Changes to an antibody Fv against a Pseudomonadaceae ABM domain protein

The surface that the binder covered was a helical patch, with both charged and nonpolar side chains, on an ABM domain-containing protein from Pseudomonadaceae. The binder was an antibody Fv, made of a VH and a VL chain. All structures and binding outcomes here were predictions, with no experimental measurements behind them.

Target sequence: MNQAVRVVALLQAREGRAAEVERLLLACVQPSRAEDGCLSYVLHRSLDEAGRFVFVERWADRDAIERHRRMPHYRAMADAVADLLADRQVFLLEELPAASLSPVDPEPTRPHEE

Starting Fv: VH: QVQLQESGPGLVKPSETLSLTCTVSGFSVSDYSHHWVRQAPGKGLEWLGVIEDDGDTSYNTPFTSRLTISVDTSKNQFSLKLSSVTAADTAVYYCARQRNGALDHWGQGTLVTVSS VL: EIVLTQSPDFQSVTPKEKVTITCRASQSIEVFLHWYQQKPDQSPKLLIKHAITLESGIPSRFSGSGSGTDFTLTINSLEAEDAATYYCQQSYEKPWTFGQGTKLEIK

Residues were numbered sequentially along each chain, not by an antibody scheme. Binder residues carry a VH or VL prefix, and those without one belong to the target.

In the starting model, CDR-H3 made polar contacts: VH Gln98 and the backbone of VH Gly101 hydrogen-bonded to Asp79, VH Asn100 bonded to the backbone of Ala80, and VH Arg99 formed a salt bridge with Asp83. CDR-L1 lay across Ala27, Pro31, Ala76 and Met77, CDR-L2 met Arg23, Leu24 and Ala80, and CDR-L3 covered Pro72 and His73.

Trial 1. Predicted engagement of the target by the VH N100S, VL V31I variant intensified greatly. In CDR-H3, the serine exchanged the asparagine's bond to Ala80 for hydrogen bonds to Asp83 and contact with Leu84. In CDR-L1, the valine had reached only Ala27, whereas isoleucine, one carbon larger, also met Arg23 and Leu24. Nearby, VL Lys49 gained a salt bridge with Glu20, while VH Gly101 lost its bond to Asp79. Both new side chains plausibly fitted better, but their contributions could not be separated. The pair was carried forward as the best design so far.

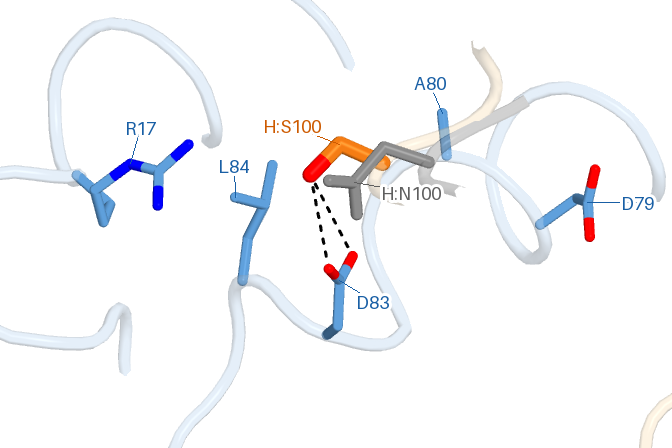
VH N100S beside target Asp79, Ala80, Asp83 and Leu84, with the old side chain in gray, the new one in orange and target residues in blue. The close-ups each come from a single predicted structure, whose polar contacts are dashed; only those that persist from model to model count as bonds in the text.

Trial 2. Due to VL F32M and VL E93V, the modelled interaction was undermined. The phenylalanine had rested on Ala76 and Met77; methionine kept Ala76 but traded Met77 for Leu24 and Ala80. In CDR-L3, valine settled against Pro72, which the glutamate had only grazed. A flexible chain may have been a poor substitute for a rigid ring on this nonpolar surface, although the valine could also have been responsible. Neither change was kept.

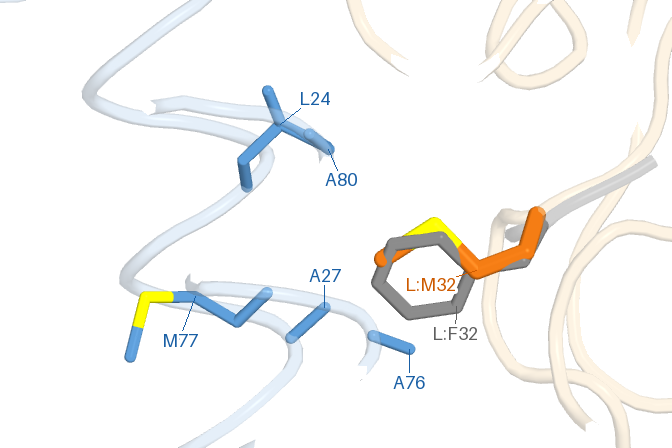
VL F32M among target Leu24, Ala27, Ala76, Met77 and Ala80.

Trial 3. With VL E30V and VL K49R, the binder was predicted to bind more avidly. The CDR-L1 glutamate had skimmed Ala27, Pro31 and His73, while valine sat against Ala27, a more natural partner for a small hydrophobic group. The framework arginine did as the lysine had done, pairing with Glu20 close to the like charge of Arg17. VL Phe32 gained contact with Ala27 and VL Glu93 with Pro72, although VH Gln98 lost its bond to Asp79. Better nonpolar packing was a reasonable explanation, and both changes entered the best design so far.

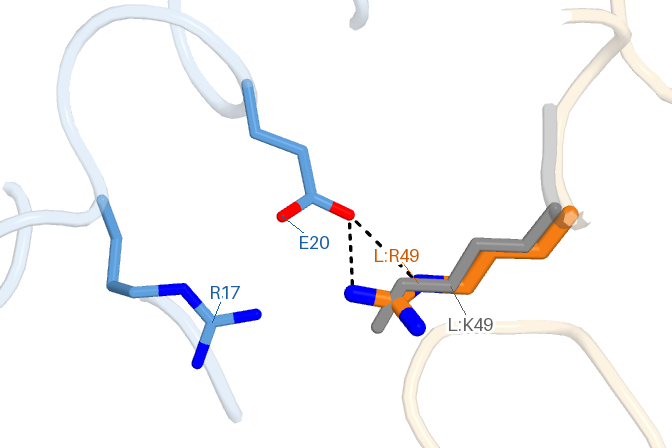
VL K49R with target Arg17 and Glu20.

Trial 4. Computed engagement by the VL Y92V variant waned sharply. The CDR-L3 tyrosine had spanned Pro72 and His73, and valine reached only the proline. Elsewhere, the backbone of VH Ser100 lost its bond to Asp83, and VH Gln98 regained its bond to Asp79. As a lone change, this showed that the tyrosine mattered in the model, probably because a broad aromatic face suits proline and histidine rings. The tyrosine stayed.

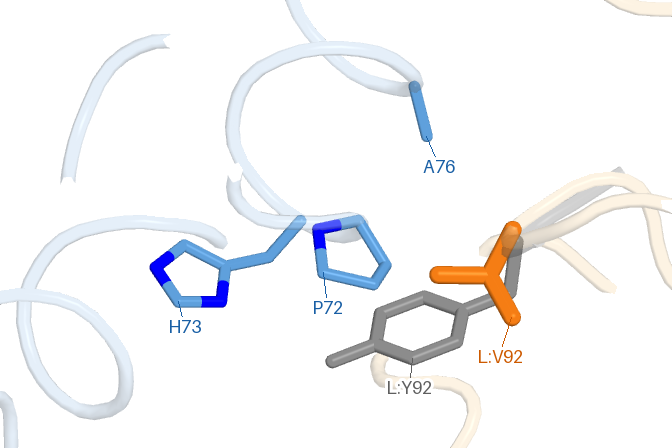
VL Y92V next to target Pro72, His73 and Ala76.

Trial 5. Due to VH G101K and VL I52Y, the predicted interaction was severely undermined. The glycine had scarcely met Asp79 and Ala80; lysine lay against both and formed a salt bridge with Asp79. In CDR-L2, tyrosine leaned on Arg23 as isoleucine had, but the backbone hydrogen bond between VL His50 and Arg23 disappeared. Added bulk at either site may have disturbed the fit by more than an ion pair could repay. Both changes were dropped.

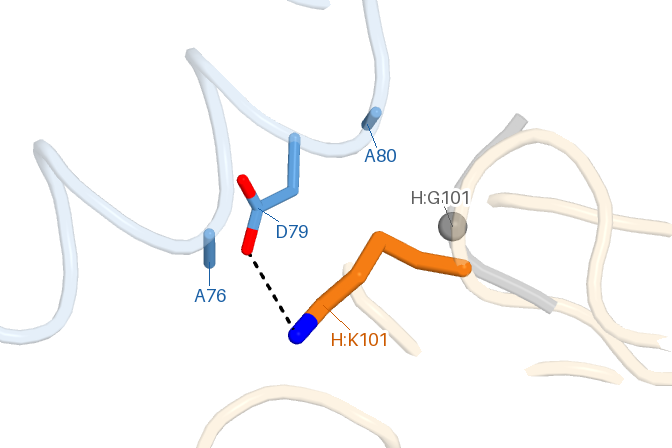
VH G101K with target Ala76, Asp79 and Ala80.

Trial 6. With VH G101T alone, the binder was expected to bind less avidly. Threonine also made fuller contact with Asp79 and Ala80, and the neighbouring bonds rearranged: VH Ser100 lost a hydrogen bond to Asp83 and gained one to the Ala80 backbone, while VH Gln98 bonded to Asp79. Together with the lysine result, this suggested that the loop needed glycine's small size or backbone freedom here. Glycine was retained.

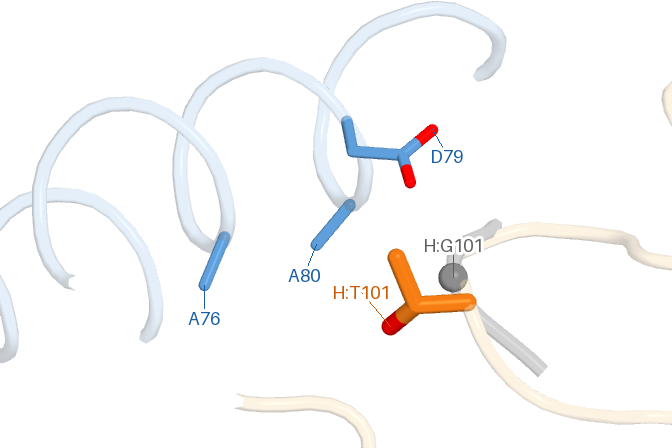
VH G101T with target Ala76, Asp79 and Ala80.

Trial 7. Modelled engagement by the VL I31L, VL S91A variant persisted essentially unchanged. Leucine kept the isoleucine's contacts with Arg23 and Ala27 but let go of Leu24. Alanine, like the serine before it, only brushed Ala76, and VH Gly101 gained a main-chain hydrogen bond with Asp79. VL position 31 thus seemed to tolerate another aliphatic side chain of the same size. The best design so far stayed as it was.

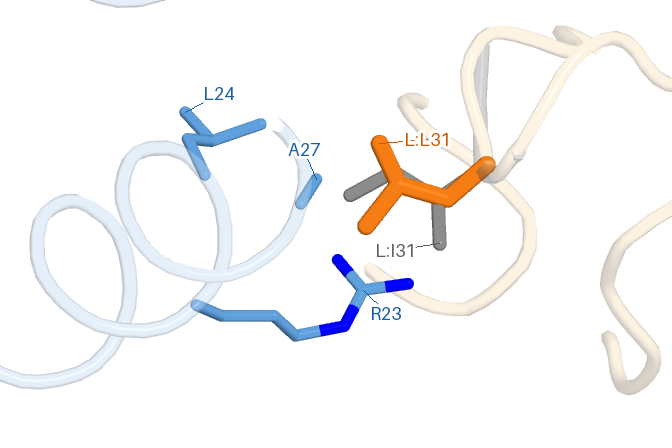
VL I31L against target Arg23, Leu24 and Ala27.

Trial 8. Due to VL I52L and VL Y92E, the computed interaction was greatly weakened. Leucine preserved the contact with Arg23. Glutamate still touched Pro72 and made a hydrogen bond to the His73 backbone, but no longer covered that histidine as the tyrosine had. VL Ile31 also came away from Arg23. Given trial 4, loss of the ring was the likelier cause, though the leucine was not tested alone. Neither was kept.

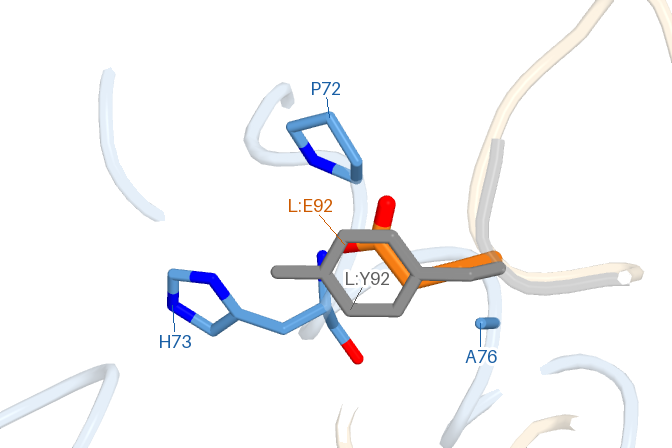
VL Y92E next to target Pro72, His73 and Ala76.

Trial 9. With VH R99W and VH S100T, the binder was predicted to bind much as before. The arginine had paired with Asp83 while lying near the positive Arg17; tryptophan removed both the attraction and the repulsion, and spread over Arg17, Asp83 and Leu84. Threonine kept the backbone bond to Asp83, lost the serine's side-chain bond and touched Leu84. Gains and losses may have cancelled, and the salt bridge appeared replaceable. The pair was not carried forward.

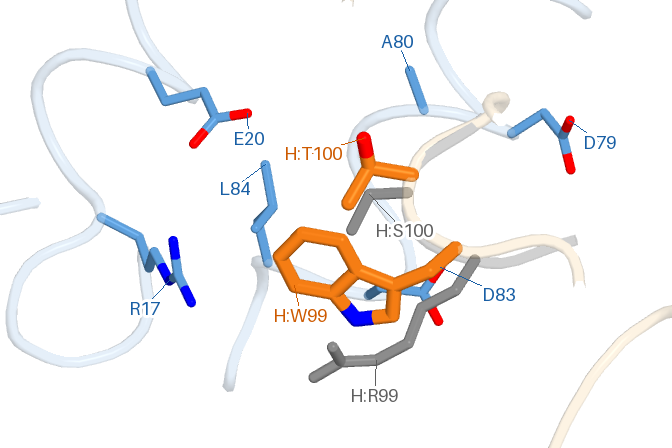
VH R99W and VH S100T near target Arg17, Asp79, Ala80, Asp83 and Leu84.

Trial 10. Predicted engagement by the VL F32V, VL H50E variant fell steeply. The phenylalanine had covered Ala27, Ala76 and Met77, and the histidine had rested against Leu24 and Ala80 with a backbone bond to Arg23. The variant could not be placed reliably on the target, so its new contacts were unknown. Removing both rings and bringing a charge to a nonpolar patch were plausible causes. Both changes were discarded.

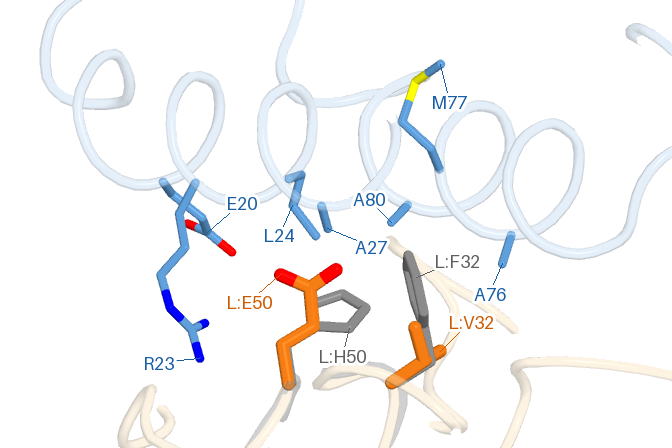
VL F32V and VL H50E, laid onto the earlier design's pose, with target Arg23, Leu24, Ala27, Ala76, Met77 and Ala80.

Trial 11. Due to VH S100F and VL I31W, the modelled interaction suffered badly. Phenylalanine contacted Arg17, Asp83 and Leu84 and kept the backbone bond to Asp83, but had no hydroxyl to offer, and neighbouring VH Arg99 lost its salt bridge. Tryptophan held Arg23 and Ala27 but not Leu24. Similar losses had been tolerated in trials 7 and 9, so excess bulk at one or both sites seemed the better explanation. Neither change was kept.

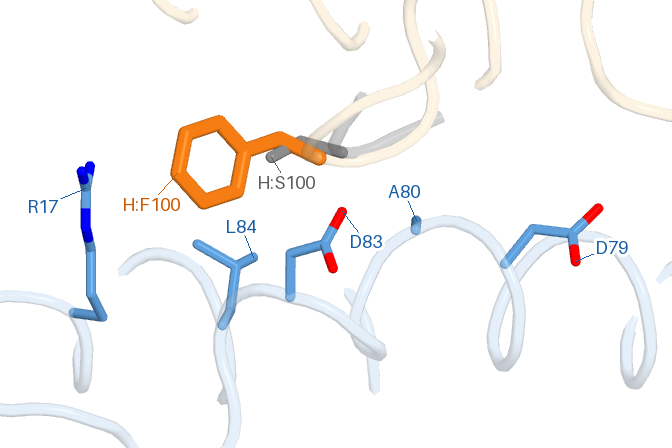
VH S100F among target Arg17, Asp79, Ala80, Asp83 and Leu84.

Trial 12. With VL S91T, the binder was expected to bind about as well as before. Serine and threonine alike lay at the very edge of contact with Ala76, and nothing shifted elsewhere. As with alanine in trial 7, exchanging small residues here seemed to matter little. The serine remained.

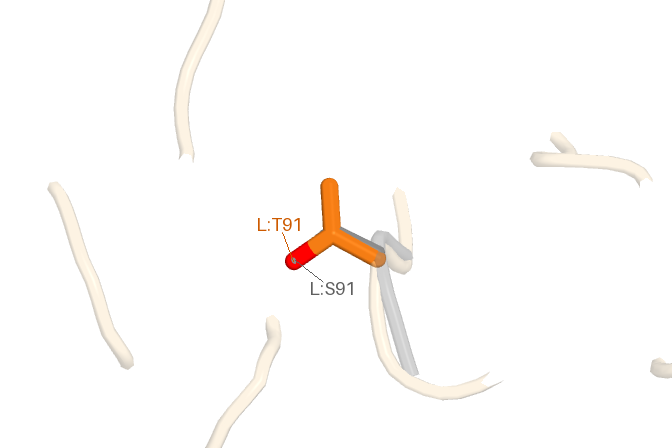
VL S91T, with no target residue near enough to be drawn.

Trial 13. Computed engagement by the VL V30F, VL I52D variant waned. Phenylalanine met Pro31 in place of the valine's Ala27, and aspartate replaced the isoleucine's packing against Arg23 with a salt bridge. Surface ion pairs must compete with water, so this one may not have made up for the lost nonpolar contact, but the shift away from Ala27 could equally have been the cost. Both were dropped.

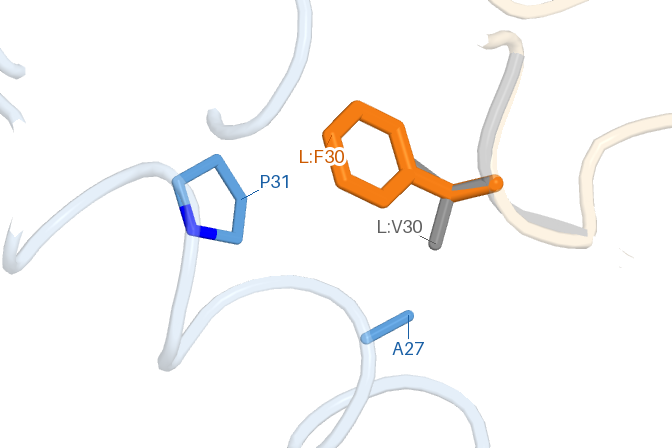
VL V30F with target Ala27 and Pro31.

Trial 14. Due to VH R99Y, the predicted interaction was reinforced. Tyrosine gave up the salt bridge but lay against Asp83 and Leu84, and it hydrogen-bonded to Arg17, where the arginine had presented a like charge. VH Gln98 regained its bond to Asp79, and VH Ser100 exchanged its side-chain bond to Asp83 for one to the Ala80 backbone while contacting Leu84. A ring with a polar tip apparently suited this mixed site; the tryptophan of trial 9 had covered it without bonding to Arg17. The change joined the best design so far.

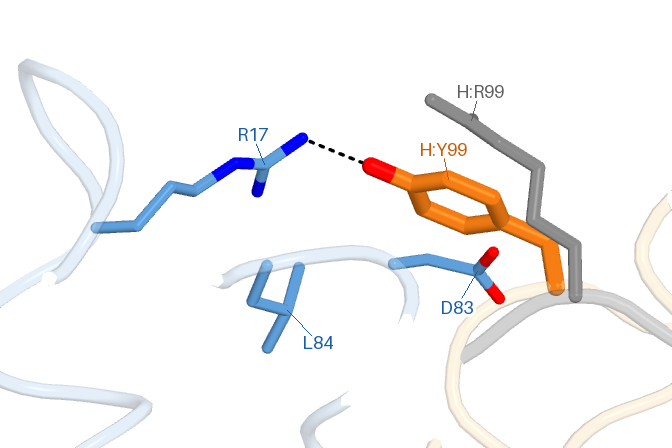
VH R99Y beside target Arg17, Asp83 and Leu84.

Trial 15. With VL H50S and VL T53R, the binder was predicted to bind far less avidly. Serine kept the backbone bond to Arg23 but lost the histidine's contact with Leu24. The threonine had hardly reached Glu20 or Arg23, whereas arginine formed a salt bridge with Glu20 and came close to Arg17. Uncovering Leu24, or crowding positive charge where VL Arg49 already served Glu20, could have accounted for the loss. Neither was kept.

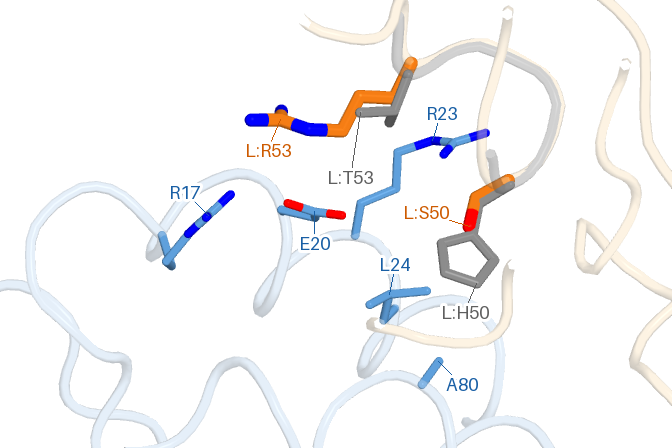
VL H50S and VL T53R near target Arg17, Glu20, Arg23, Leu24 and Ala80.

Trial 16. Modelled engagement by the VH Y99Q, VL V30F variant waned greatly. Glutamine only grazed Asp83, giving up the tyrosine's bond to Arg17 and its cover of Leu84, and the neighbouring CDR-H3 bonds to Asp79 and Ala80 went too. Phenylalanine again met Pro31 instead of Ala27. A new salt bridge from VL Lys94 to Asp79 did not compensate. Both changes may have contributed, and both were discarded.

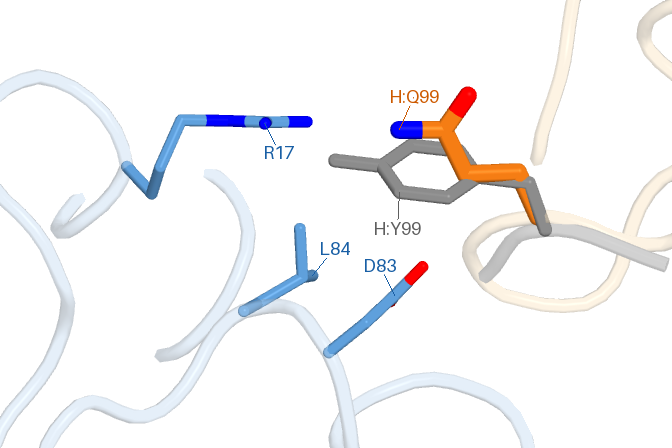
VH Y99Q beside target Arg17, Asp83 and Leu84.

The best design overall came from trial 14 and carried VH R99Y and N100S with VL E30V, V31I and K49R. It was predicted to bind far better than the starting Fv, and its interface was modelled with confidence.

Final Fv: VH: QVQLQESGPGLVKPSETLSLTCTVSGFSVSDYSHHWVRQAPGKGLEWLGVIEDDGDTSYNTPFTSRLTISVDTSKNQFSLKLSSVTAADTAVYYCARQYSGALDHWGQGTLVTVSS VL: EIVLTQSPDFQSVTPKEKVTITCRASQSIVIFLHWYQQKPDQSPKLLIRHAITLESGIPSRFSGSGSGTDFTLTINSLEAEDAATYYCQQSYEKPWTFGQGTKLEIK

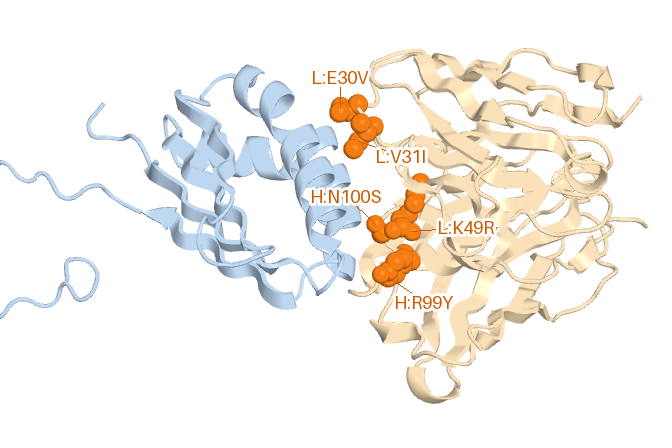
The whole final complex, with the target in pale blue, the binder in pale orange and side chains that differ from the start as orange spheres.

The predictions favored rings over the target's largely nonpolar stretch. The evidence was clearest for VL Tyr92 on Pro72 and His73, and came only from paired changes for VL Phe32 on Ala27, Ala76 and Met77 and for VL His50 on Leu24. Around Arg23, Leu24 and Ala27, the favored designs carried modest aliphatic side chains: VL Val30, VL Ile31 and VL Ile52. In CDR-H3, they had VH Tyr99 spanning Arg17, Asp83 and Leu84, followed by the small, polar VH Ser100 and by VH Gly101. A positive residue at VL position 49 paired with Glu20, while VL position 91 accepted each small residue tried.

The predictions argued against removing those rings, adding a side chain at VH position 101 and, less certainly, placing large aromatics at VH position 100 or VL positions 30, 31 and 52. They also gave no support to gaining a salt bridge at the expense of fit, since new ion pairs with Glu20, Arg23 and Asp79 all appeared in variants expected to bind more weakly.